# Substitutions in a nanobody against a Paenibacillus HEPN domain protein

The starting design was a 120-residue nanobody (VHH) modelled against the Cthe-2314-like HEPN domain-containing protein from Paenibacillus. Every structure and binding outcome described here was predicted computationally, and none was measured in an experiment.

Target sequence: MMRYVRYPNQEEWTDIFNRSPFKGFNFSSLDFIDKNVETTDIFDTPILNSNGLQLIQRVRSLNESYILLNFYYELGIPDETEQRKHKDLFINFEAHHYSIKEKFDYYTDVLYFNIFSCWETLGHILNIQYDLKMKRVDFKAIVRSLEKIDTEMFLKLNKIINDVEFKEANKYRHQITHNQLPNIPGLVRTLHKSGVETEKVQEYLCSKNAFKNINSIIELLKKSILIIRK

Starting nanobody: EVQLVESGGGLVQPGRSLTLSCAASGFPVGLFDTGWYRQAPGKQRELVAAIDNYETFYIDSVRGRFTISRDNAKNSIYLQMNSLRPEDTALYYCARDVDMDDLDVEPHYWGQGTQVTVSS

In silico complex, binder last:
């Protein structure tokens, strides 16, 4: 079996970056230094600085992972399946396509995980900034808690968590963490706390749609950062 | 103030249809996850159907018979109930803040309910 092992050279790297959602993104906007926010706890300022530095590092990792994702995507992955059965998912694959798809899928998982880790870090920042004292920092839960505290911030962020692309991505990353392979169609069985069992057929997320969704949620993340920074 | 007001319940024969309506005020329905719950006599309240910007959800006993929808212009949520059965007899509630990622989370806002009775 032929394995595809090539990585982008410097010119390919630069070309992809110049066409990426990170072109022109101001990384200084990630500095959440709490100089202008009044707090009753003298230890909150170092915690906000630590989360801001973590966010900077996480976003830089997204940029590198995105360049690799984009590189393998543009080599061509003929897995569009809108009109095909599960057994036909790879009918147009040549030997080299399997290696390319394997690498694309790896960076797809890395990007979904790291993008939502960025939203979790933003959740930690909001938890401190608004003194919410929440023990579990889920971004959706943090945003919902703002409804009666800061309605303007809530309305802006609520549009993000209700965006179709956010909801699709959130479902995908939950499937990854629950040891379900979201890029492989199959029957998913869920046992709810009430004892009710539900079943559904998981649709295949083809490489084209995964790539489109990743590009969209990177833009939603950038919007979230700018909203929170004010 | 957040309000949910259900209507459209009644007494119907098995196999017939009803449409439940939920008039929402104090929030735009298109920006929140909403759903329908029901409570049969002596039973706990159970989710029936939910809707958000991405998908709809139905419990197995109603899938294929019930359809949830919403109308952002009228700020309303609907439940079309076809092929009604006696076991569908319950008090039906409209709710906001349904969590489709965790069905064990209870919605924060509820209506007062509308009675549906299916009998010969």
């Amino acid at each position: 079996m032929m394995r595809y092992v090539r990585y982008p050279n410097q010119e390919e790297w630069t070309d992809i970056f110049n066409r990426s959602p990170f072109k022109g993104f101001n990384f200084s906007s990630l500095d959440f230094i709490d100089k202008n926010v009044e707090t009753t706890d003298i230890f909150d300022t170092p915690i906000l600085n630590s989360n801001g530095l973590q966010l900077i590092q996480r976003v830089r990792s997204l940029n590198e992972s995105y360049i690799l994702l984009n590189f393998y995507y543009e080599l061509g992955i003929p897995d569009e399946t809108e009109q095909r059965k599960h057994k036909d998912l790879f009918i147009n694959f040549e030997a080299h396509h399997y290696s390319i798809k394997e690498k694309f899928d790896y960076y797809t998982d890395v990007l979904y995980f790291n993008i939502f880790s960025c939203w979790e870090t933003l959740g930690h920042i909001l938890n401190i900034q608004y003194d919410l004292k929440m023990k579990r920092v889920d971004f959706k839960a943090i945003v919902r808690s703002l409804e009666k505290i800061d309605t303007e911030m809530f309305l802006k962020l609520n549009k993000i968590i209700n965006d179709v692309e956010f909801k699709e991505a959130n479902k995908y990353r939950h499937q990854i963490t629950h040891n379900q392979l979201p890029n492989i169609p199959g029957l998913v069985r869920t046992l709810h706390k009430s004892g009710v069992e539900t079943e559904k057929v998981q649709e295949y997320l083809c490489s084209k749609n995964a790539f489109k969704n990743i590009n969209s949620i990177i833009e939603l993340l950038k919007k979230s950062i700018l909203i929170i920074r004010k | 103030e957040v309000q949910l007001v259900e209507s459209g319940g009644g007494l119907v024969q098995p196999g017939r249809s009803l449409t439940l309506s939920c008039a929402a005020s104090g929030f735009p329905v298109g920006l929140f996850d909403t759903g329908w719950y029901r409570q049969a006599p002596g039973k706990q309240r159970e989710l029936v159907a939910a809707i958000d910007n991405y998908e709809t959800f139905y419990i197995d006993s109603v899938r294929g018979r019930f359809t949830i929808s919403r109308d952002n212009a009228k700020n309303s949520i609907y439940l079309q109930m076809n092929s009604l059965r006696p076991e569908d007899t319950a008090l039906y509630y409209c709710a906001r803040d349904v969590d489709m990622d965790d069905l064990d989370v209870e919605p924060h806002y509820w209506g007062q309910g509308t009675q549906v009775t299916v009998s010969s």

All three binding loops touched the target. In CDR1, the backbone of Leu31 hydrogen-bonded to target Asn158 and Asn162, Phe32 rested on target Phe154, and Asp33 formed a salt bridge with target Lys167. In CDR2, Asp52 paired with the same lysine, Asn53 bonded to the backbone of target Asn162, Tyr54 lay across target Lys167, Glu168 and Lys171, and Glu55 paired with target Lys171.

In CDR3, Arg96 paired with target Glu147, Asp101 engaged target Lys140 and Asn170, and Leu103 and Asp104 leaned on target His192 and Lys193, respectively. Each variant was made from the best design so far, the incumbent, and compared with it.

## E55D

E55D, in CDR2, was computed to be strongly unfavorable. Glu55 had formed a salt bridge with Lys171 on a target helix, and the variant could not be placed reliably on the target. Aspartate keeps the charge but is one methylene shorter, which suggested that reach mattered here. The starting design remained the incumbent.

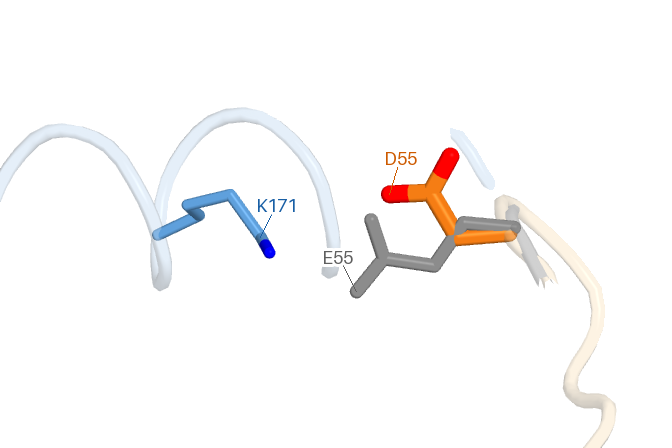
E55D laid onto the earlier design's pose near target Lys171, with the old side chain gray, the new one orange and the target's residues blue. Dashes in these pictures mark polar contacts in a single prediction; the text counts only contacts that most of the models share.

## F32M/R96Y

The pair F32M/R96Y was also computed to be highly unfavorable and was discarded. It removed the CDR1 ring that had rested on target Phe154 and the CDR3 positive charge that had paired with target Glu147. No dependable binding arrangement emerged, and either substitution, or both, could have been responsible.

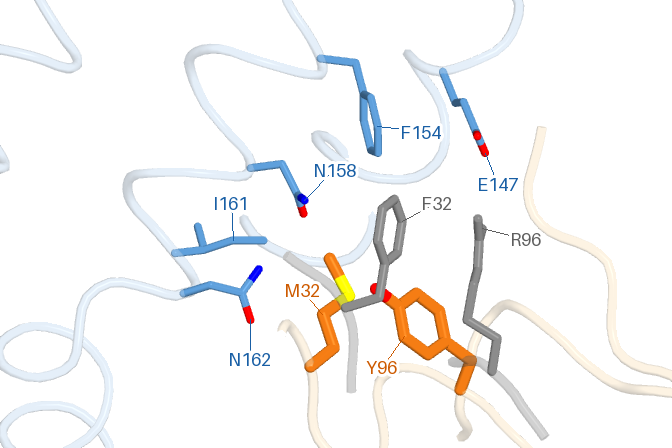
F32M/R96Y with target Glu147, Phe154, Asn158, Ile161 and Asn162.

## F57L/M100L

F57L/M100L was computed to be strongly favorable and became the incumbent. Neither original residue had kept a consistent contact with the target. Leu57 in CDR2 now packed against Thr198 on a target strand, while Leu100 in CDR3 only grazed target Lys171.

The nanobody framework also joined in. Arg63 gained packing and a salt bridge with target Glu199, although Asp60 came near the like-charged target Glu197. The smaller residue at position 57 may have let the nanobody settle against this strand, but neither substitution was tested alone.

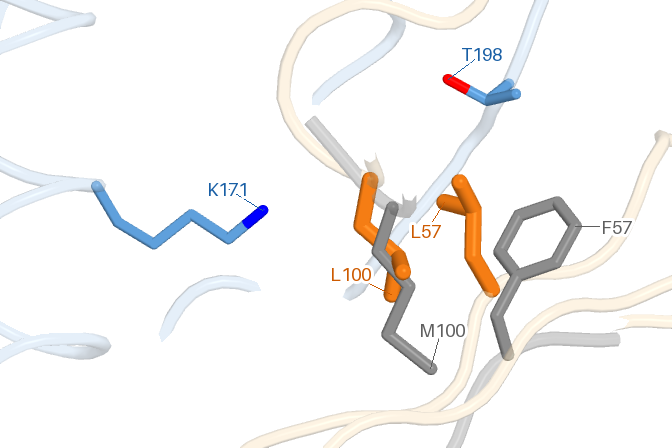
F57L/M100L with target Lys171 and Thr198.

## L100E

The computed effect of L100E was unfavorable, so Leu100 stayed. Glutamate lost the light touch on target Lys171 and found no lasting partner, despite its complementary charge. Nearby, binder Val98 lost a backbone hydrogen bond to target Arg144, and binder Asp99 lost a salt bridge to target Lys140. Another carboxylate in an already acidic loop may have shifted its neighbors.

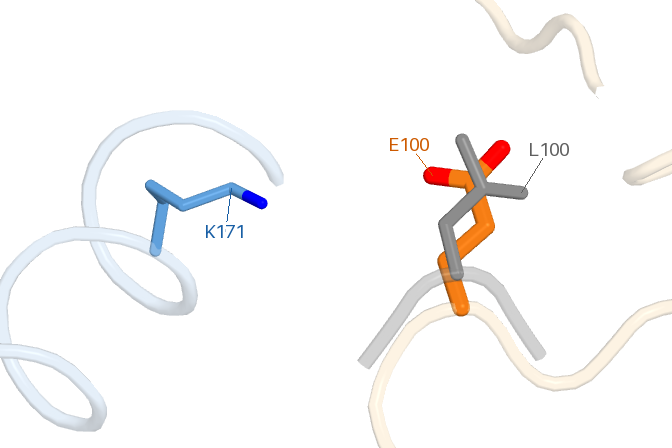
L100E beside target Lys171.

## F32T/D97E

Together, F32T/D97E were computed to be very unfavorable, and neither was kept. Threonine replaced the ring against target Phe154 with a small polar group, while glutamate lengthened a CDR3 acid already close to target Glu147. Lost packing and greater repulsion were both plausible, but the variant's placement was too uncertain to distinguish them.

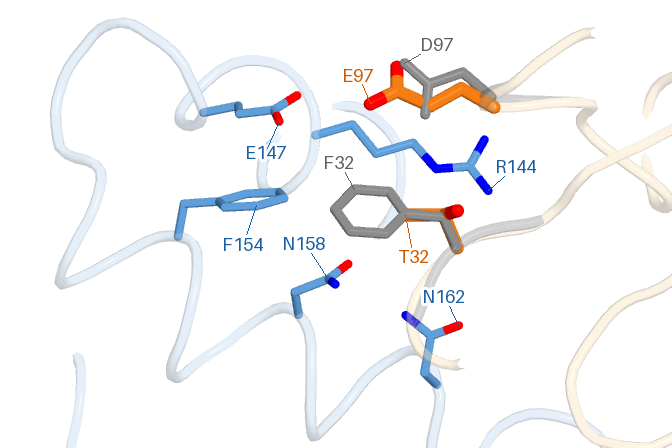
F32T/D97E laid onto the earlier design's pose, with target Arg144, Glu147, Phe154, Asn158 and Asn162.

## D101Y

D101Y was computed to be unfavorable by a wide margin and was dropped. In the incumbent, Asp101 of CDR3 bridged target Lys140 and Lys171, hydrogen-bonded to target Asn170, and packed against target Lys171 and His174. Tyrosine left the binding geometry unresolved, probably because a bulky neutral ring could not replace a compact acid between positive charges.

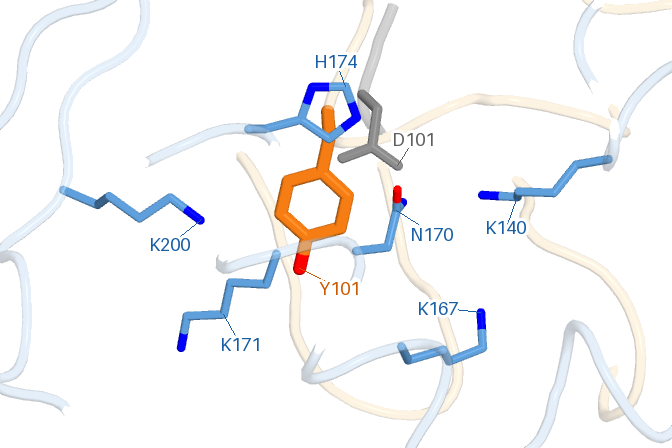
D101Y among target Lys140, Lys167, Asn170, Lys171, His174 and Lys200.

## D101Q/V105Y

For D101Q/V105Y, both in CDR3, the computed outcome was unfavorable, and the incumbent stood. Gln101 still bonded to target Asn170 and reached the backbone of target Lys167, but it could not form the former salt bridges. Tyr105 packed against target Arg144, whereas valine had only brushed target Arg136.

Binder Asp99 gained a salt bridge to target Arg144 as binder Asp33 lost its own. Binder Glu55 also lost its bridge to target Lys171, and binder Leu57 left target Thr198. The new contacts apparently did not repay these losses, though each substitution's share was unknown.

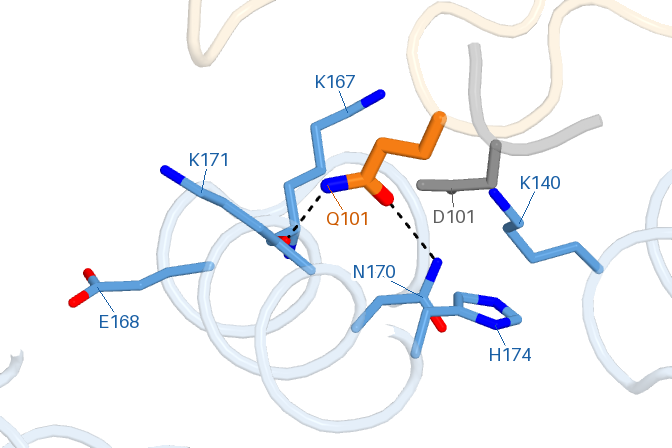
D101Q with target Lys140, Lys167, Glu168, Asn170, Lys171 and His174.

## L31D

In CDR1, L31D was computed to be favorable, and it joined F57L/M100L in the incumbent. Leu31 had hydrogen-bonded through its backbone to target Asn158 and Asn162, and Asp31 kept only the bond to Asn158. These contacts did not explain the gain. An acid may simply have suited this polar, lysine-rich face better than a hydrophobic side chain did.

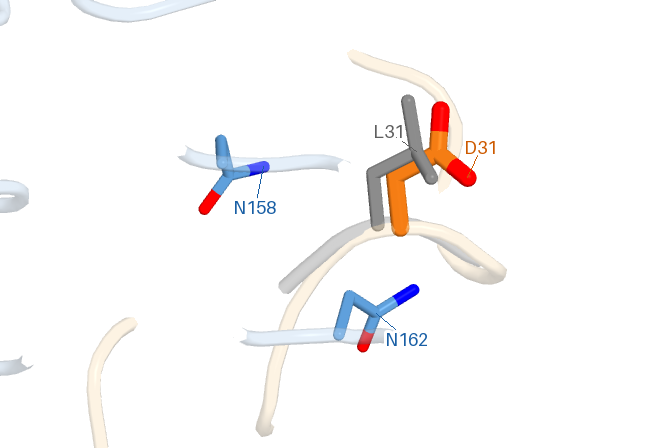
L31D with target Asn158 and Asn162.

## R96W

A strongly unfavorable result was computed for R96W, which was set aside. Tryptophan could not reproduce the salt bridge from Arg96 to target Glu147, and no convincing complex was predicted. This single substitution showed that position 96 was sensitive in its own right, whether through lost charge, added aromatic bulk or both.

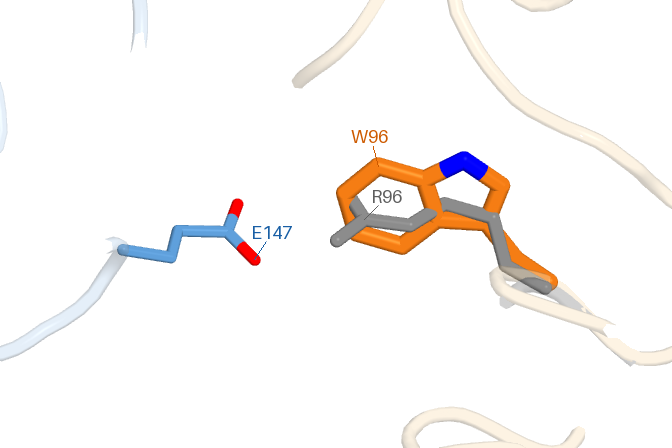
R96W laid onto the earlier design's pose beside target Glu147.

## G30Q

G30Q was computed to be about neutral, so the incumbent kept its glycine. Gly30 in CDR1 had lacked a stable target contact. Gln30 made a backbone hydrogen bond to target Asn162, and binder Ile59 gained packing against target Val196. Additional contacts thus did not guarantee better predicted binding.

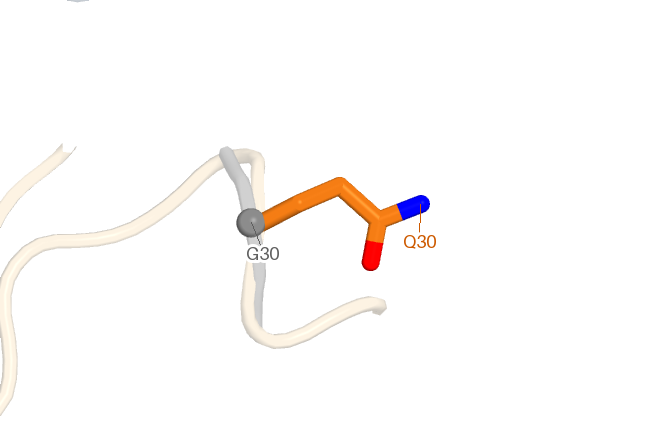
G30Q, with no target residue close enough to be drawn.

## Y54D

The substitution Y54D was computed to be sharply unfavorable and was not retained. The CDR2 tyrosine had covered target Lys167, Glu168 and Lys171, whose long side chains offer hydrocarbon surface beneath their charged tips. With aspartate, the nanobody had no well-defined position. The small acid probably sacrificed that packing and may also have repelled target Glu168.

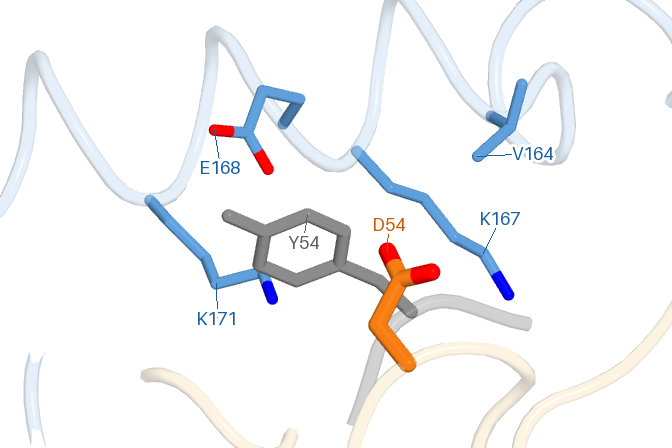
Y54D with target Val164, Lys167, Glu168 and Lys171.

## G30Y/D97V

G30Y/D97V was computed to be unfavorable, leaving the incumbent unchanged. Neither new side chain held a target contact, although valine removed the like-charge encounter between binder Asp97 and target Glu147.

The surrounding network rearranged. Binder Asp31 gained a salt bridge to target Lys159, and binder Asp99 switched from target Arg136 to target Arg144. Binder Asp33 lost its bridge to that Arg144, and binder Asp101 came off target His174. These shifts may have outweighed any relief from repulsion, but they could not be assigned to one substitution.

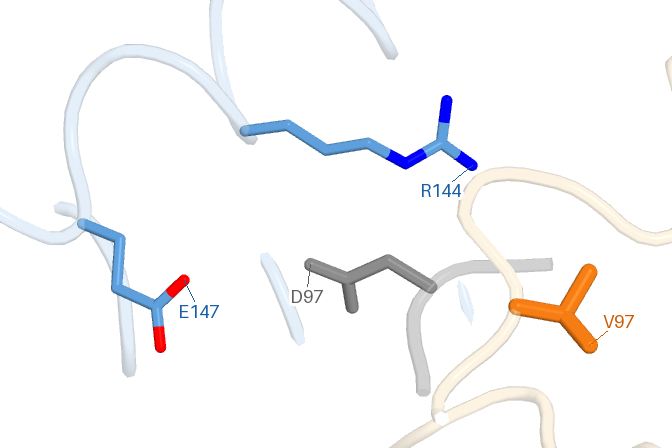
D97V with target Arg144 and Glu147.

## D31I

D31I was computed to be heavily unfavorable, and Asp31 stayed. Like the original leucine, isoleucine made backbone hydrogen bonds to target Asn158 and Asn162, while binder Asp99 lost its salt bridge to target Arg136. The result fitted a preference for aspartate over hydrophobic residues at position 31, although the local contacts did not account for its size.

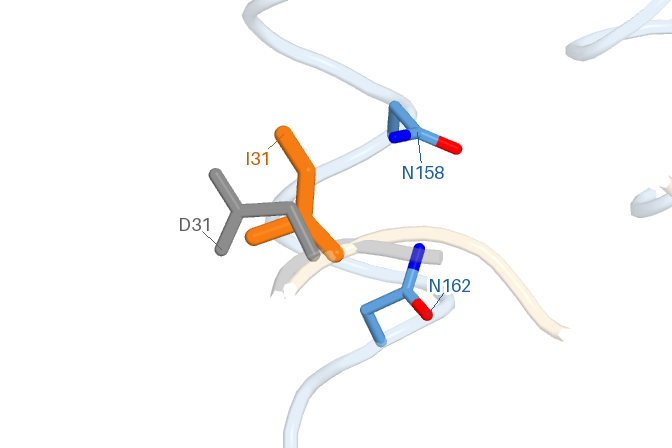
D31I with target Asn158 and Asn162.

## D52Q

In CDR2, D52Q was computed to be strongly unfavorable and was rejected. Asp52 had both packed against target Lys167 and paired with its charge, whereas the glutamine variant gave no trustworthy pose. A longer, neutral amide was presumably a poor replacement in such a close ionic contact.

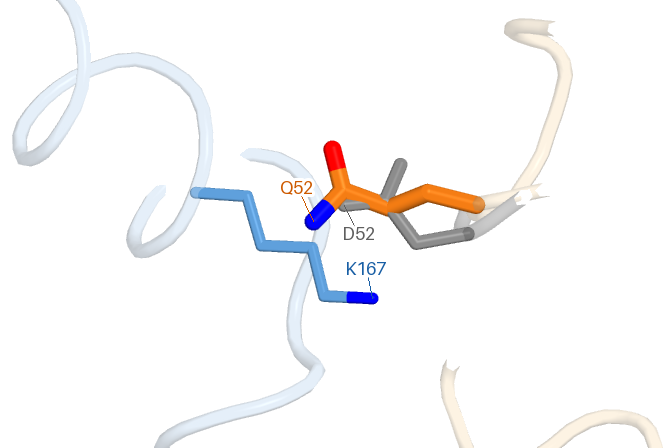
D52Q beside target Lys167.

## D33N

The outcome computed for D33N was unfavorable, so aspartate was retained. Asp33 in CDR1 had formed salt bridges with target Arg144 and Lys167, whereas asparagine made hydrogen bonds to target Asn162 and Lys167. In CDR3, Val98 lost its backbone bond to target Arg144, and Asp99 and Asp102 lost their bridges to target Arg136. Because asparagine nearly matches aspartate in shape, charge was the likely requirement.

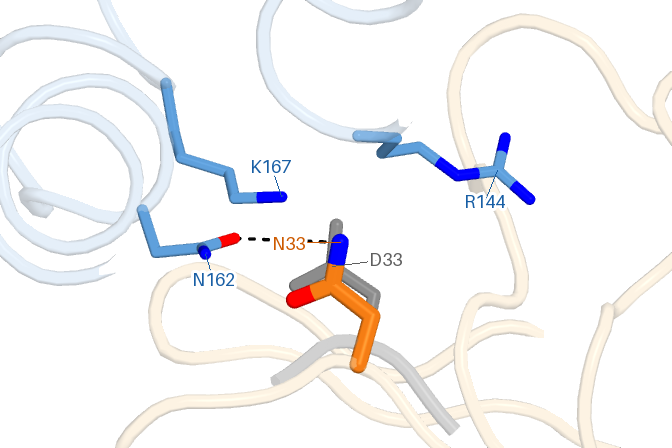
D33N with target Arg144, Asn162 and Lys167.

## D31L/E55G

D31L/E55G was computed to be highly unfavorable and was not carried forward. The variant had no reliable placement. Asp31 had made a backbone bond to target Asn158, and Glu55 had packed against target Lys171 and bridged both it and target Lys200. Reverting position 31 alone would have restored the previous incumbent, which had a defined pose, so the collapse pointed to E55G. Glycine removed the acid and may also have loosened CDR2.

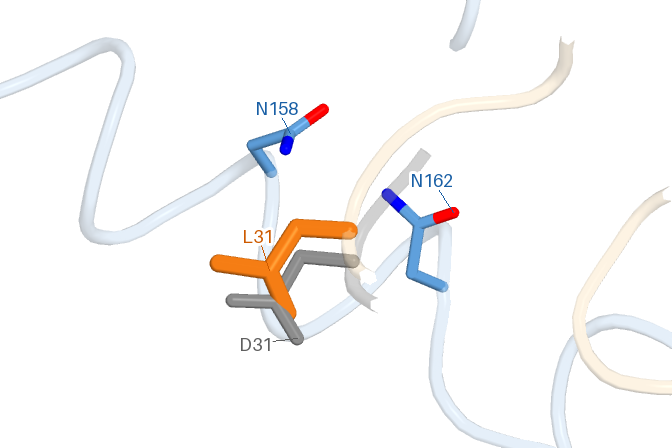
D31L with target Asn158 and Asn162.

## The final design and what the target favored

The best design overall carried L31D/F57L/M100L. It was computed to be far more favorable than the start, with moderate confidence in its predicted interface.

Final nanobody: EVQLVESGGGLVQPGRSLTLSCAASGFPVGDFDTGWYRQAPGKQRELVAAIDNYETLYIDSVRGRFTISRDNAKNSIYLQMNSLRPEDTALYYCARDVDLDDLDVEPHYWGQGTQVTVSS

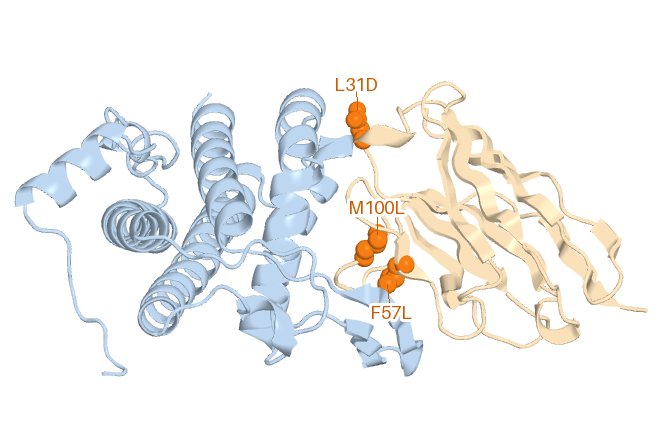
The whole final complex, with the target pale blue, the binder pale orange and the side chains that differ from the start as orange spheres.

The predictions favored precisely placed acids facing the target's basic helical surface. Binder Asp33 met target Arg144 and Lys167, Asp52 met target Lys167, Glu55 reached target Lys171 and Lys200, and Asp101 sat between target Lys140 and Lys171. They also favored an aromatic ring at binder position 54 and arginine at position 96, opposite target Glu147. Binder Phe32, against target Phe154, seemed worth preserving, although it was changed only in pairs.

Around this core, the predictions preferred aspartate at binder position 31 and the leucine pair at 57 and 100, which came with framework contacts to the target strand around Glu199. They disfavored neutralizing the central acids, shortening Glu55, putting an aromatic residue at 96, or placing leucine or isoleucine at 31. Extra acids at 54 and 100 also worsened predicted binding, so negative charge suited this target only at particular positions.